# Nanobody swaps against Cullin-5

The target is Cullin-5: MECYENDFEDFLLKNTADYYSIKAQTWILEDSCPDYLLKAEECLKREKDRVAHYLHSSSEPKLSEKVQHELLTQYASQLLEKEHSGCHALLRDDKVEDLSRMYRIFSRITRGLEPVSQIFKQHVTNEGTALVKQAEDAASNKKP

The starting nanobody, numbered sequentially rather than by an antibody scheme: EVQLVESGGGLVQAGGSLRLSCVASGITSDVYLYAWYRQPPGNERDWVATIGNYGTYYADSVKGRFTVSRDNAKNTLYLQMNSLEPEDTATYYCWDYFDNIWGQGTLVTVSS

In silico complex, binder last:
């Protein structure tokens, strides 16, 4: 049963989108990918807590989607491609906890894991190619 | 850090009026959502009114008697309470939705 006006829910969704749009614009420039994702995860948790305590549960999926859209969906490529902290860097440096968080967060977004999977496949391919090259160099023993 | 301070509570006779204030200090946002809640003695907190950039909304129990407003320049939220009834007796709290910060509350007592 709808316990408050549809206009109130629309107002809430619009305010939420505007609020997080402004936050994302700042955070994407200031934070590493892992730090950004920590903040985004906290925002999603806070949104669920607000709904659980102070709003109707029917609003939770819509509010969560708004937060995900403004913080994550719109910035997915930028986050994954950050040179020193993006998905490639996390894989290179074996940042398991940060990668696990990235997987968890992006799995909730429609088609969110597709670019992560592509980067992972490229990383595995590059590691395999490098290992084959090392074996080839060792076998050829260019020092007579 | 955002802090909220309510004031304006007190003792008033039924039929009277009070205006509560909630002053927000610290770094605030141009996009805002604030609410008034009240907690009657021995009961849970009840929603009273909400104000944001796009409108105001009221609980049925206070419609037509209470008005929420905001002075953006002063970062101050107001609750004008008219035609007060003994059932309005409660500690009134303001809430900053996005920062999830509550004020300490201001007590309103409505005597019959």
């Amino acid at each position: 049963m709808e316990c408050y006006e549809n206009d109130f829910e629309d107002f809430l969704l619009k305010n939420t989108a505007d609020y997080y749009s402004i936050k994302a614009q700042t955070w994407i420039l200031e934070d590493s990918c892992p730090d950004y994702l920590l903040k985004a995860e906290e925002c999603l948790k806070r949104e669920k807590d607000r709904v659980a305590h102070y709003l109707h549960s029917s609003s939770e999926p819509k509010l969560s989607e708004k937060v995900q859209h403004e913080l994550l969906t719109q910035y997915a490529s930028q986050l994954l491609e950050k040179e020193h902290s993006g998905c490639h860097a996390l894989l290179r440096d074996d940042k398991v906890e940060d990668l696990s968080r990235m997987y968890r967060i992006f799995s909730r977004i429609t088609r969110g894991l597709e670019p992560v999977s592509q980067i992972f496949k490229q990383h595995v391919t590059n590691e395999g190619t490098a290992l084959v090259k090392q074996a080839e160099d060792a076998a050829s023993n260019k020092k007579p | 850090e955002v802090q909220l301070v309510e004031s304006g509570g007190g003792l008033v006779q039924a039929g009277g009026s009070l205006r509560l204030s909630c002053v927000a200090s610290g770094i605030t946002s141009d996009v805002y959502l604030y609410a008034w809640y009240r907690q009657p003695p021995g009961n849970e907190r009840d929603w009273v009114a909400t104000i944001g950039n796009y409108g105001t909304y009221y609980a049925d129990s206070v419609k037509g008697r209470f008005t929420v407003s905001r002075d953006n320049a002063k970062n101050t939220l107001y609750l004008q309470m008219n035609s007060l009834e003994p059932e309005d007796t409660a500690t009134y709290y303001c809430w900053d939705y996005f920062d999830n910060i509550w004020g300490q509350g201001t007590l309103v007592t409505v005597s019959s």

Every structure and change in binding described here is a computed prediction, not a measurement.

## CDR2 and position 98 of CDR3

What happens with tryptophan in place of the binder's Tyr57? This CDR2 tyrosine rests against the target's Asp7, Phe8 and Phe11. The mutant ranks better than the starting design and is carried forward. Trp57 keeps both phenylalanines and trades Asp7 for the target's Glu5, while the binder's Asn53 gains a hydrogen bond to target Asn15. The broader ring probably covers the aromatic patch more fully.

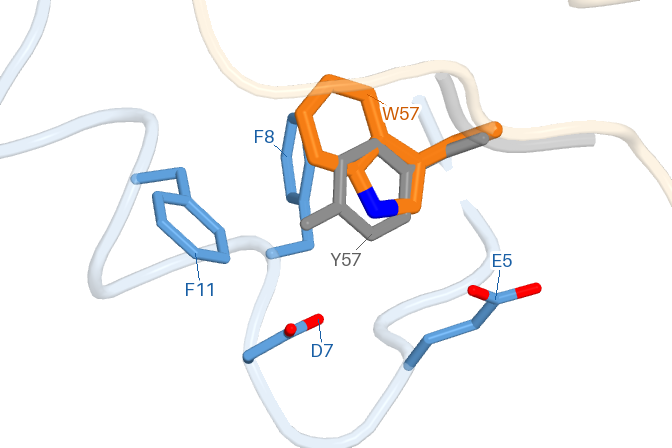
Tryptophan (orange) in place of Tyr57 (gray), with target Glu5, Asp7, Phe8 and Phe11 (blue). Only one of the repeated predictions is pictured each time, with dashes for its possible hydrogen bonds; the text counts only contacts that most of the models share.

How does glutamine in place of the binder's Tyr54 fare? This CDR2 ring lies against target Phe11, Lys14 and Asn15, and hydrogen-bonds to Lys14 and Asp18. The swap is predicted to be deleterious, so tyrosine stays. Gln54 still touches Phe11 and Lys14 but makes neither hydrogen bond, and the binder's Asn53 loses its bond to target Asn15. Losing these polar links may explain the drop.

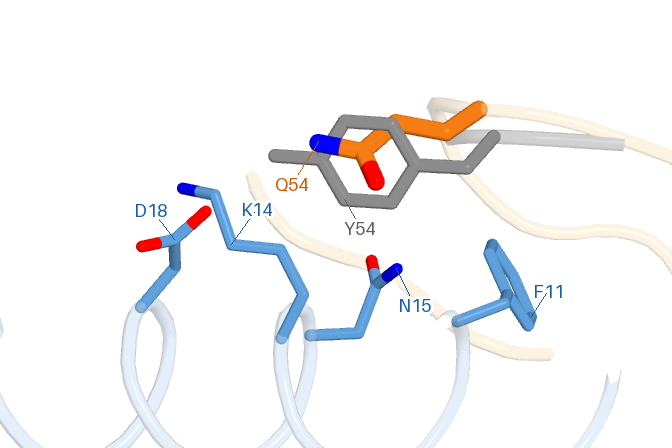
Glutamine in place of binder Tyr54, beside target Phe11, Lys14, Asn15 and Asp18.

What about tyrosine in place of Phe98, in CDR3? The phenylalanine sits against target Asn15, Thr16 and Tyr19. The swap is predicted to be neutral and is not kept. Tyr98 hydrogen-bonds to Asn15 and Thr16 and reaches target Tyr20, but the binder's Asn53 and Lys63 lose polar contacts. A hydroxyl must shed water to enter an interface, so its new bonds may only repay that cost.

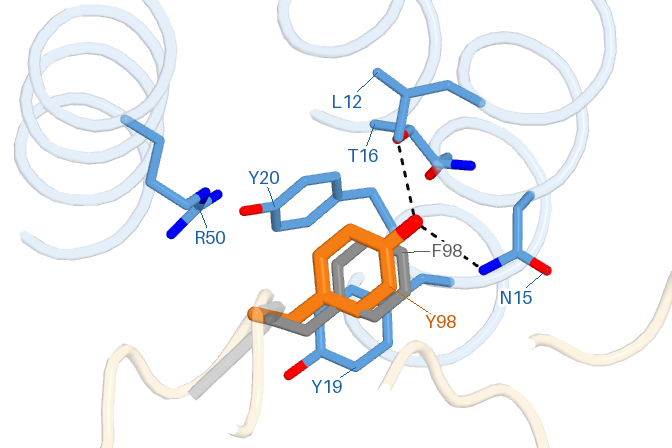
Tyrosine in place of Phe98, with target Asn15, Thr16, Tyr19 and Tyr20.

What does phenylalanine do in place of Thr50? In the best design so far, this CDR2 threonine touches only the target's Met1. The mutant is superior by the score, and Phe50 is kept. The new ring meets target Phe8, and the binder's Tyr37 gains a hydrogen bond to the backbone of target Tyr54. A large nonpolar side chain likely shields Phe8 from water better than a small polar one.

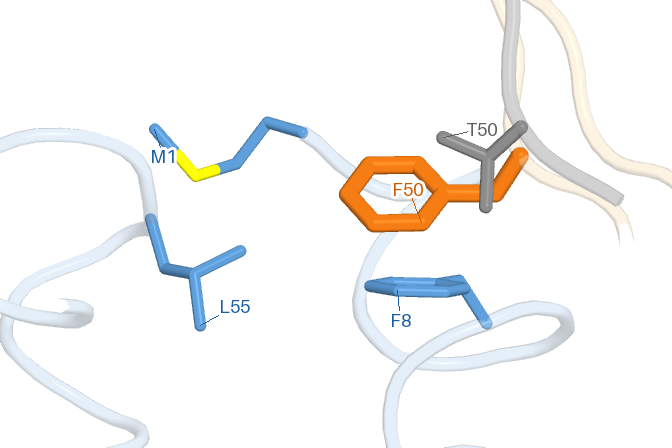
Phenylalanine in place of Thr50, near target Met1, Phe8 and Leu55.

## Across the three CDR loops

What follows from aspartate in place of Ser29, leucine in place of Tyr34 and histidine in place of Trp57? In CDR1, Ser29 grazes target Tyr19 and Tyr34 has no lasting target contact; Trp57 covers target Asp7, Phe8 and Phe11. The combination is computed to be favorable, and all three swaps go forward. Asp29 leans on Tyr19 and forms a salt bridge with target Lys23, Leu34 stays off the interface, and His57 keeps the tryptophan's partners. A smaller ring seems adequate at 57, though no single swap can take the credit.

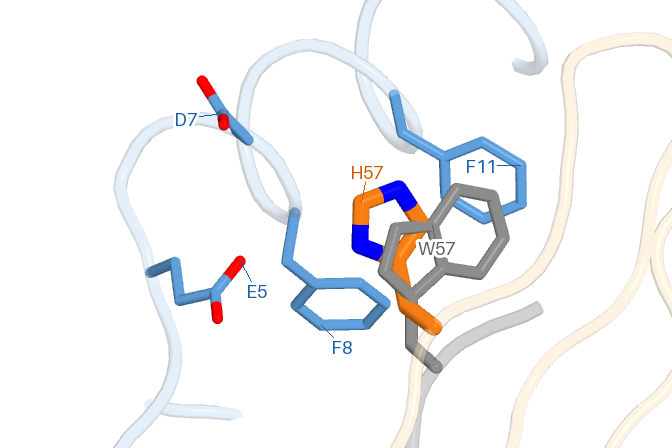
Histidine in place of Trp57, with target Glu5, Asp7, Phe8 and Phe11.

How does the binder respond to serine in place of Gly55, histidine in place of Tyr97 and aspartate in place of Asn100? Tyr97, in CDR3, hydrogen-bonds to target Glu47 and lies against Arg50 and Leu55; Gly55 and Asn100 only brush target Phe11 and Arg50, respectively. The mutant ranks far worse and is dropped. Ser55 remains marginal, and Asp100 gains salt bridges to target Arg46 and Arg50. His97 bonds to Glu47 and Arg50 but no longer reaches Leu55. Lost nonpolar contact may outweigh the added charge pairing, although the swaps are not separated here.

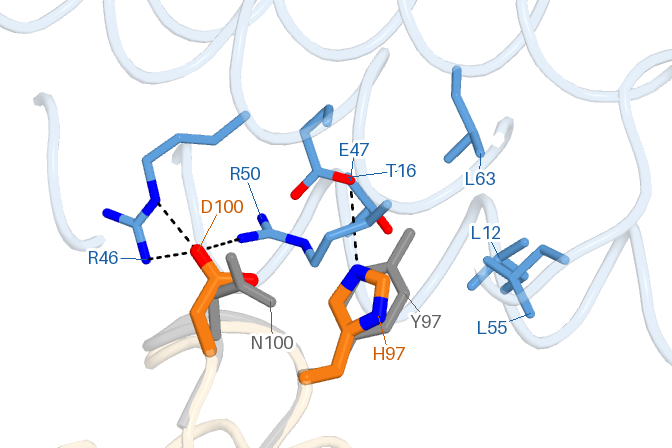
Histidine in place of Tyr97 and aspartate in place of Asn100, near target Arg46, Glu47, Arg50 and Leu55.

What if aspartate in place of Asn100 comes with serine in place of Gly52 and glutamine in place of the binder's Tyr54? Asn100 skims target Arg50, and Gly52 skims Phe11 and Asn15. The tyrosine contacts target Phe11, Lys14 and Asn15 and hydrogen-bonds to Asp18. This set ranks better and becomes the best design so far. Ser52 touches Phe11 and hydrogen-bonds to Asn15, Gln54 holds the Asp18 bond, and Asp100 pairs with target Arg46 and Arg50. Glutamine alone was unfavorable earlier, so either its new surroundings suit it or the other swaps outweigh its cost.

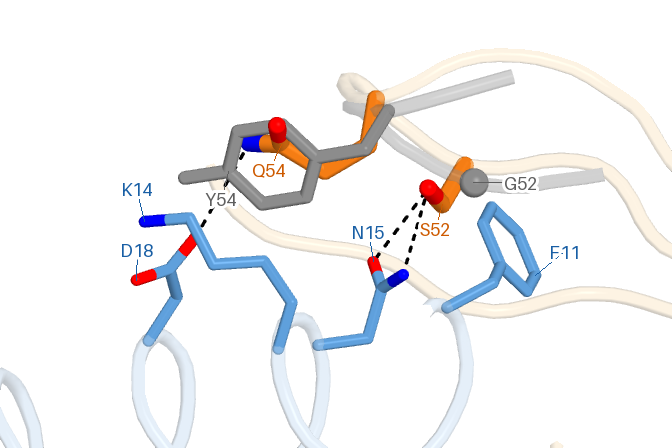
Glutamine in place of binder Tyr54 and serine in place of Gly52, with target Phe11, Lys14, Asn15 and Asp18.

## Binder positions 57 and 29

What is the effect of isoleucine in place of His57? The histidine lies across target Asp7, Phe8 and Phe11. This mutant is inferior by the score, so histidine remains. Ile57 keeps Asp7 and Phe11 but loses Phe8, and the binder's framework Asp46 lets go of target Met1 and Glu2. Tyrosine, tryptophan and histidine all reach Phe8, which suggests that a flat ring matters more here than hydrophobicity alone.

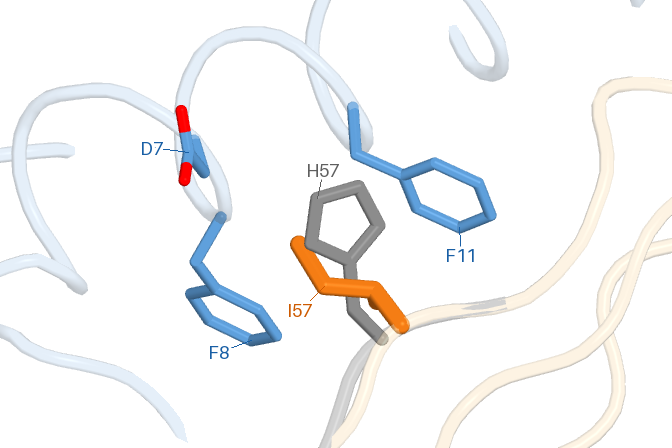
Isoleucine in place of His57, beside target Asp7, Phe8 and Phe11.

Where does asparagine in place of Asp29 leave the design? The CDR1 aspartate forms a salt bridge with target Lys23. The mutant ranks about the same, and Asp29 is retained. Uncharged Asn29 makes only glancing contact with target Tyr19 and Lys23. The bridge therefore appears to add little, as is common for charge pairs that water can reach.

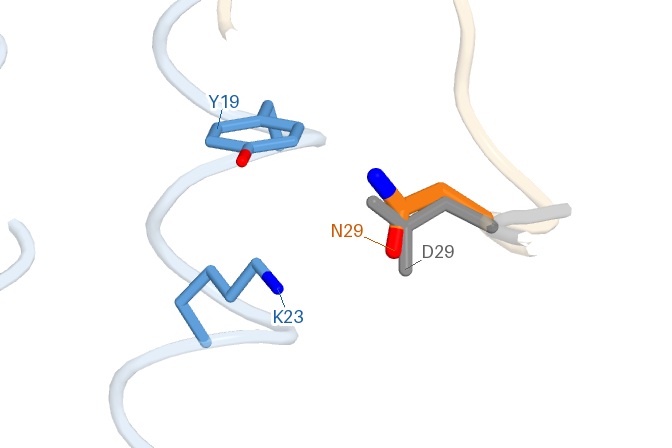
Asparagine in place of Asp29, near target Tyr19 and Lys23.

## Loop contacts along the target's helices

What comes of valine in place of Leu33, threonine in place of Ser52 and glycine in place of Tyr97? Leu33, in CDR1, and Ser52 both contact target Phe11 and Asn15, while Tyr97 engages Glu47, Arg50 and Leu55. The set is predicted to be strongly deleterious and is discarded. The mutant cannot be placed reliably on the target, so its contacts are unknown. Removing the tyrosine side chain and loosening CDR3 is a plausible cause, but the other swaps may share the blame.

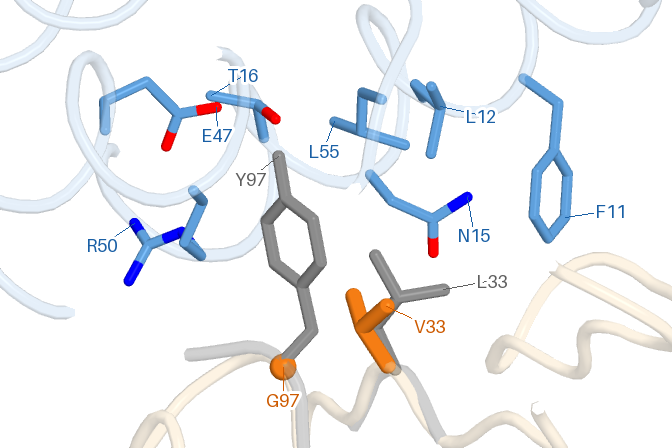
Glycine in place of Tyr97 and valine in place of Leu33, overlaid on the earlier design's pose, with target Phe11, Asn15, Glu47, Arg50 and Leu55.

How do tryptophan in place of Leu33, methionine in place of Ser52 and methionine in place of Ala59 perform? Leu33 and Ser52 share target Phe11 and Asn15, and Ala59, in CDR2, touches target Glu2. The result is computed to be unfavorable, and none is kept. Trp33 leaves Phe11 to lie along target Asn15, Thr16 and Tyr19. Met52 keeps the serine's neighbors without its hydrogen bond, and Met59 finds no stable partner. The added bulk may shift how the binder sits, as its Asp46 also loses hold of the target's N-terminus.

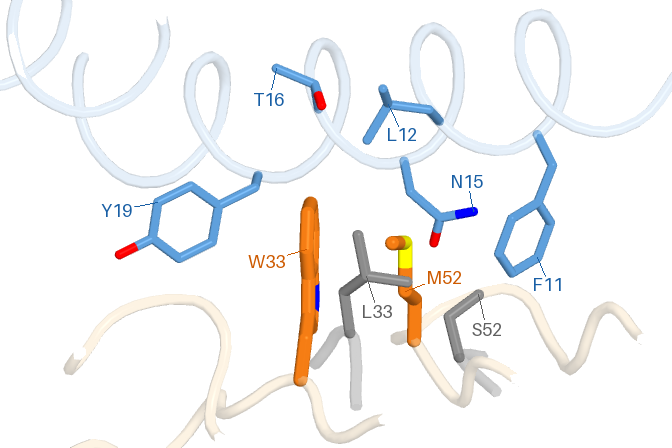
Tryptophan in place of Leu33 and methionine in place of Ser52, with target Phe11, Asn15, Thr16 and Tyr19.

What about alanine in place of Val31, tyrosine in place of Phe98 and leucine in place of Asp100? Val31, in CDR1, nestles against target Asp18, Tyr19 and Ile22. Phe98 contacts target Asn15, Thr16, Tyr19 and Tyr20, and Asp100 pairs with Arg46 and Arg50. The mutant ranks worse and is set aside. Ala31 reaches only Tyr19, Tyr98 bonds to the backbone of Asn15 and Thr16, and Leu100 touches the arginines without balancing their charge. Since Tyr98 alone was neutral in an earlier design, the other two swaps are likelier causes.

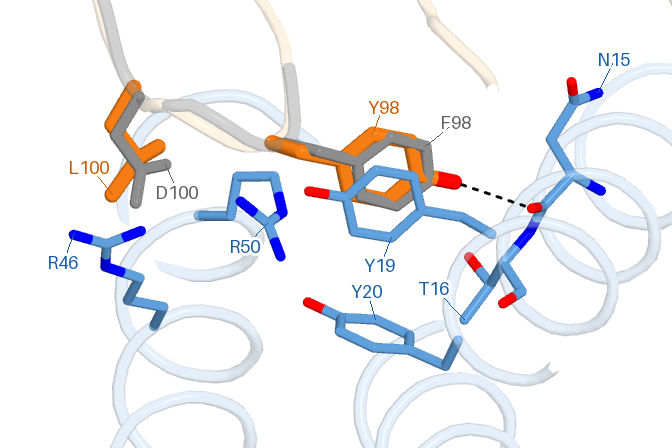
Tyrosine in place of Phe98 and leucine in place of Asp100, near target Asn15, Thr16, Tyr19, Tyr20, Arg46 and Arg50.

What happens with threonine in place of Val31, lysine in place of Tyr32 and methionine in place of Gly55? Val31 contacts target Asp18, Tyr19 and Ile22, whereas Tyr32 and Gly55 hardly meet target Asn15 and Phe11, respectively. The ranking is essentially unchanged, and the best design so far stands. Thr31 gives up the valine's contacts, Lys32 has no consistent partner, and Met55 settles on Phe11. Gains and losses may cancel, but valine does not appear indispensable.

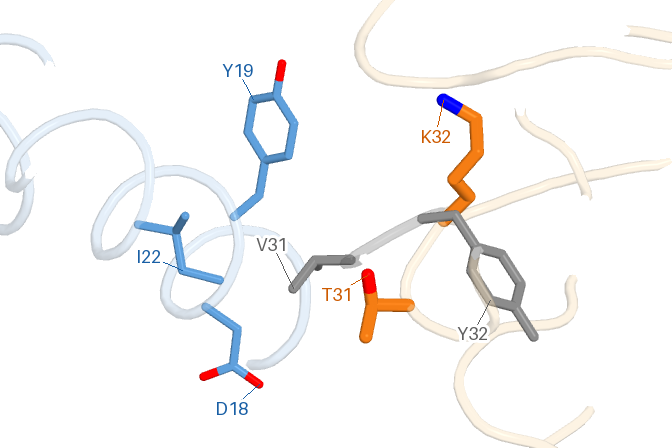
Threonine in place of Val31 and lysine in place of Tyr32, with target Asp18, Tyr19 and Ile22.

How does the design fare with phenylalanine in place of Gln54, tyrosine in place of His57 and methionine in place of Trp95? Gln54 touches target Phe11 and Lys14 and bonds to Asp18, and His57 covers Asp7, Phe8 and Phe11. Trp95, in CDR3, rests on the target's Arg50 and Tyr54. By the score this mutant is far inferior, and it is not adopted. Phe54 merely touches Asp18, while Tyr57 keeps the histidine's partners and bonds to the Phe8 backbone. Met95 loses target Tyr54, and the binder's Tyr37 loses its hydrogen bond there. The losses at binder positions 54 and 95 could both contribute.

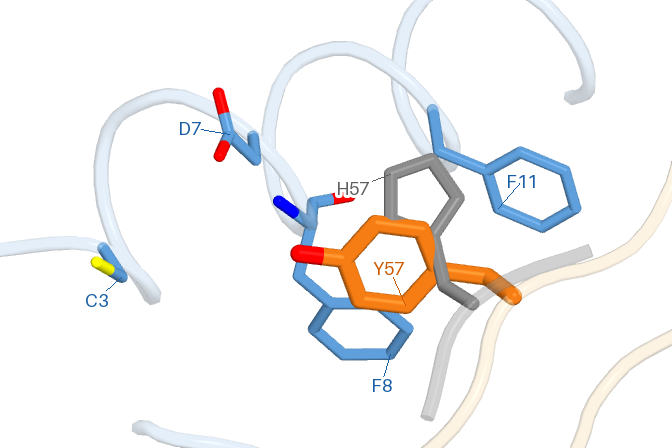
Tyrosine in place of His57, beside target Cys3, Asp7, Phe8 and Phe11.

What results from leucine in place of Ile51, arginine in place of Ser52 and histidine in place of Phe98? Ile51 grazes target Phe11, Ser52 touches it and bonds to target Asn15, and Phe98 spans Asn15, Thr16, Tyr19 and Tyr20. These swaps are predicted to be deleterious together and are left behind. Leu51 makes no lasting contact, and Arg52 keeps Phe11 without the hydrogen bond. His98 bonds to Asn15 but loses Tyr20 and the backbone bond to target Arg46. Arginine may be too long for its site, or histidine too small and polar.

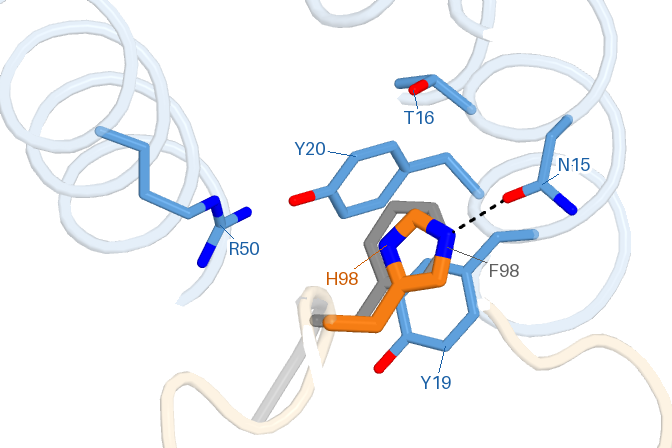
Histidine in place of Phe98, with target Asn15, Thr16, Tyr19, Tyr20 and Arg50.

## The whole interface

The best design overall carries Asp29, Leu34, Phe50, Ser52, Gln54, His57 and Asp100. It ranks far better than the starting nanobody, and its interface is predicted with confidence.

Its sequence is: EVQLVESGGGLVQAGGSLRLSCVASGITDDVYLLAWYRQPPGNERDWVAFISNQGTHYADSVKGRFTVSRDNAKNTLYLQMNSLEPEDTATYYCWDYFDDIWGQGTLVTVSS

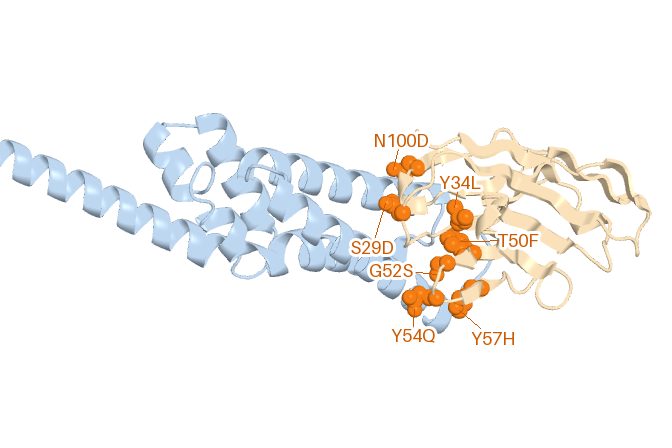
The final complex, with Cullin-5 pale blue, the binder pale orange and side chains that differ from the start as orange spheres.

The predictions favor aromatic rings at binder positions 50 and 57, covering the target's Phe8 and Phe11; single swaps support both. They also favor keeping the large CDR3 rings: Trp95 against target Arg50 and Tyr54, Tyr97 against Glu47, Arg50 and Leu55, and phenylalanine or tyrosine at 98 against Thr16, Tyr19 and Tyr20. The largest drops all involve replacing Trp95 or Tyr97, though always alongside other swaps.

Around these rings, combined swaps point to a small hydrogen-bonding residue at binder position 52 for target Asn15, a hydrogen-bond donor at 54 for target Asp18, and a negative charge at 100 for target Arg46 and Arg50. Charge at binder position 29 seems optional. The predictions argue against isoleucine at 57, crowding positions 33 and 52, and giving up CDR3's aromatic surface in exchange for extra polar contacts.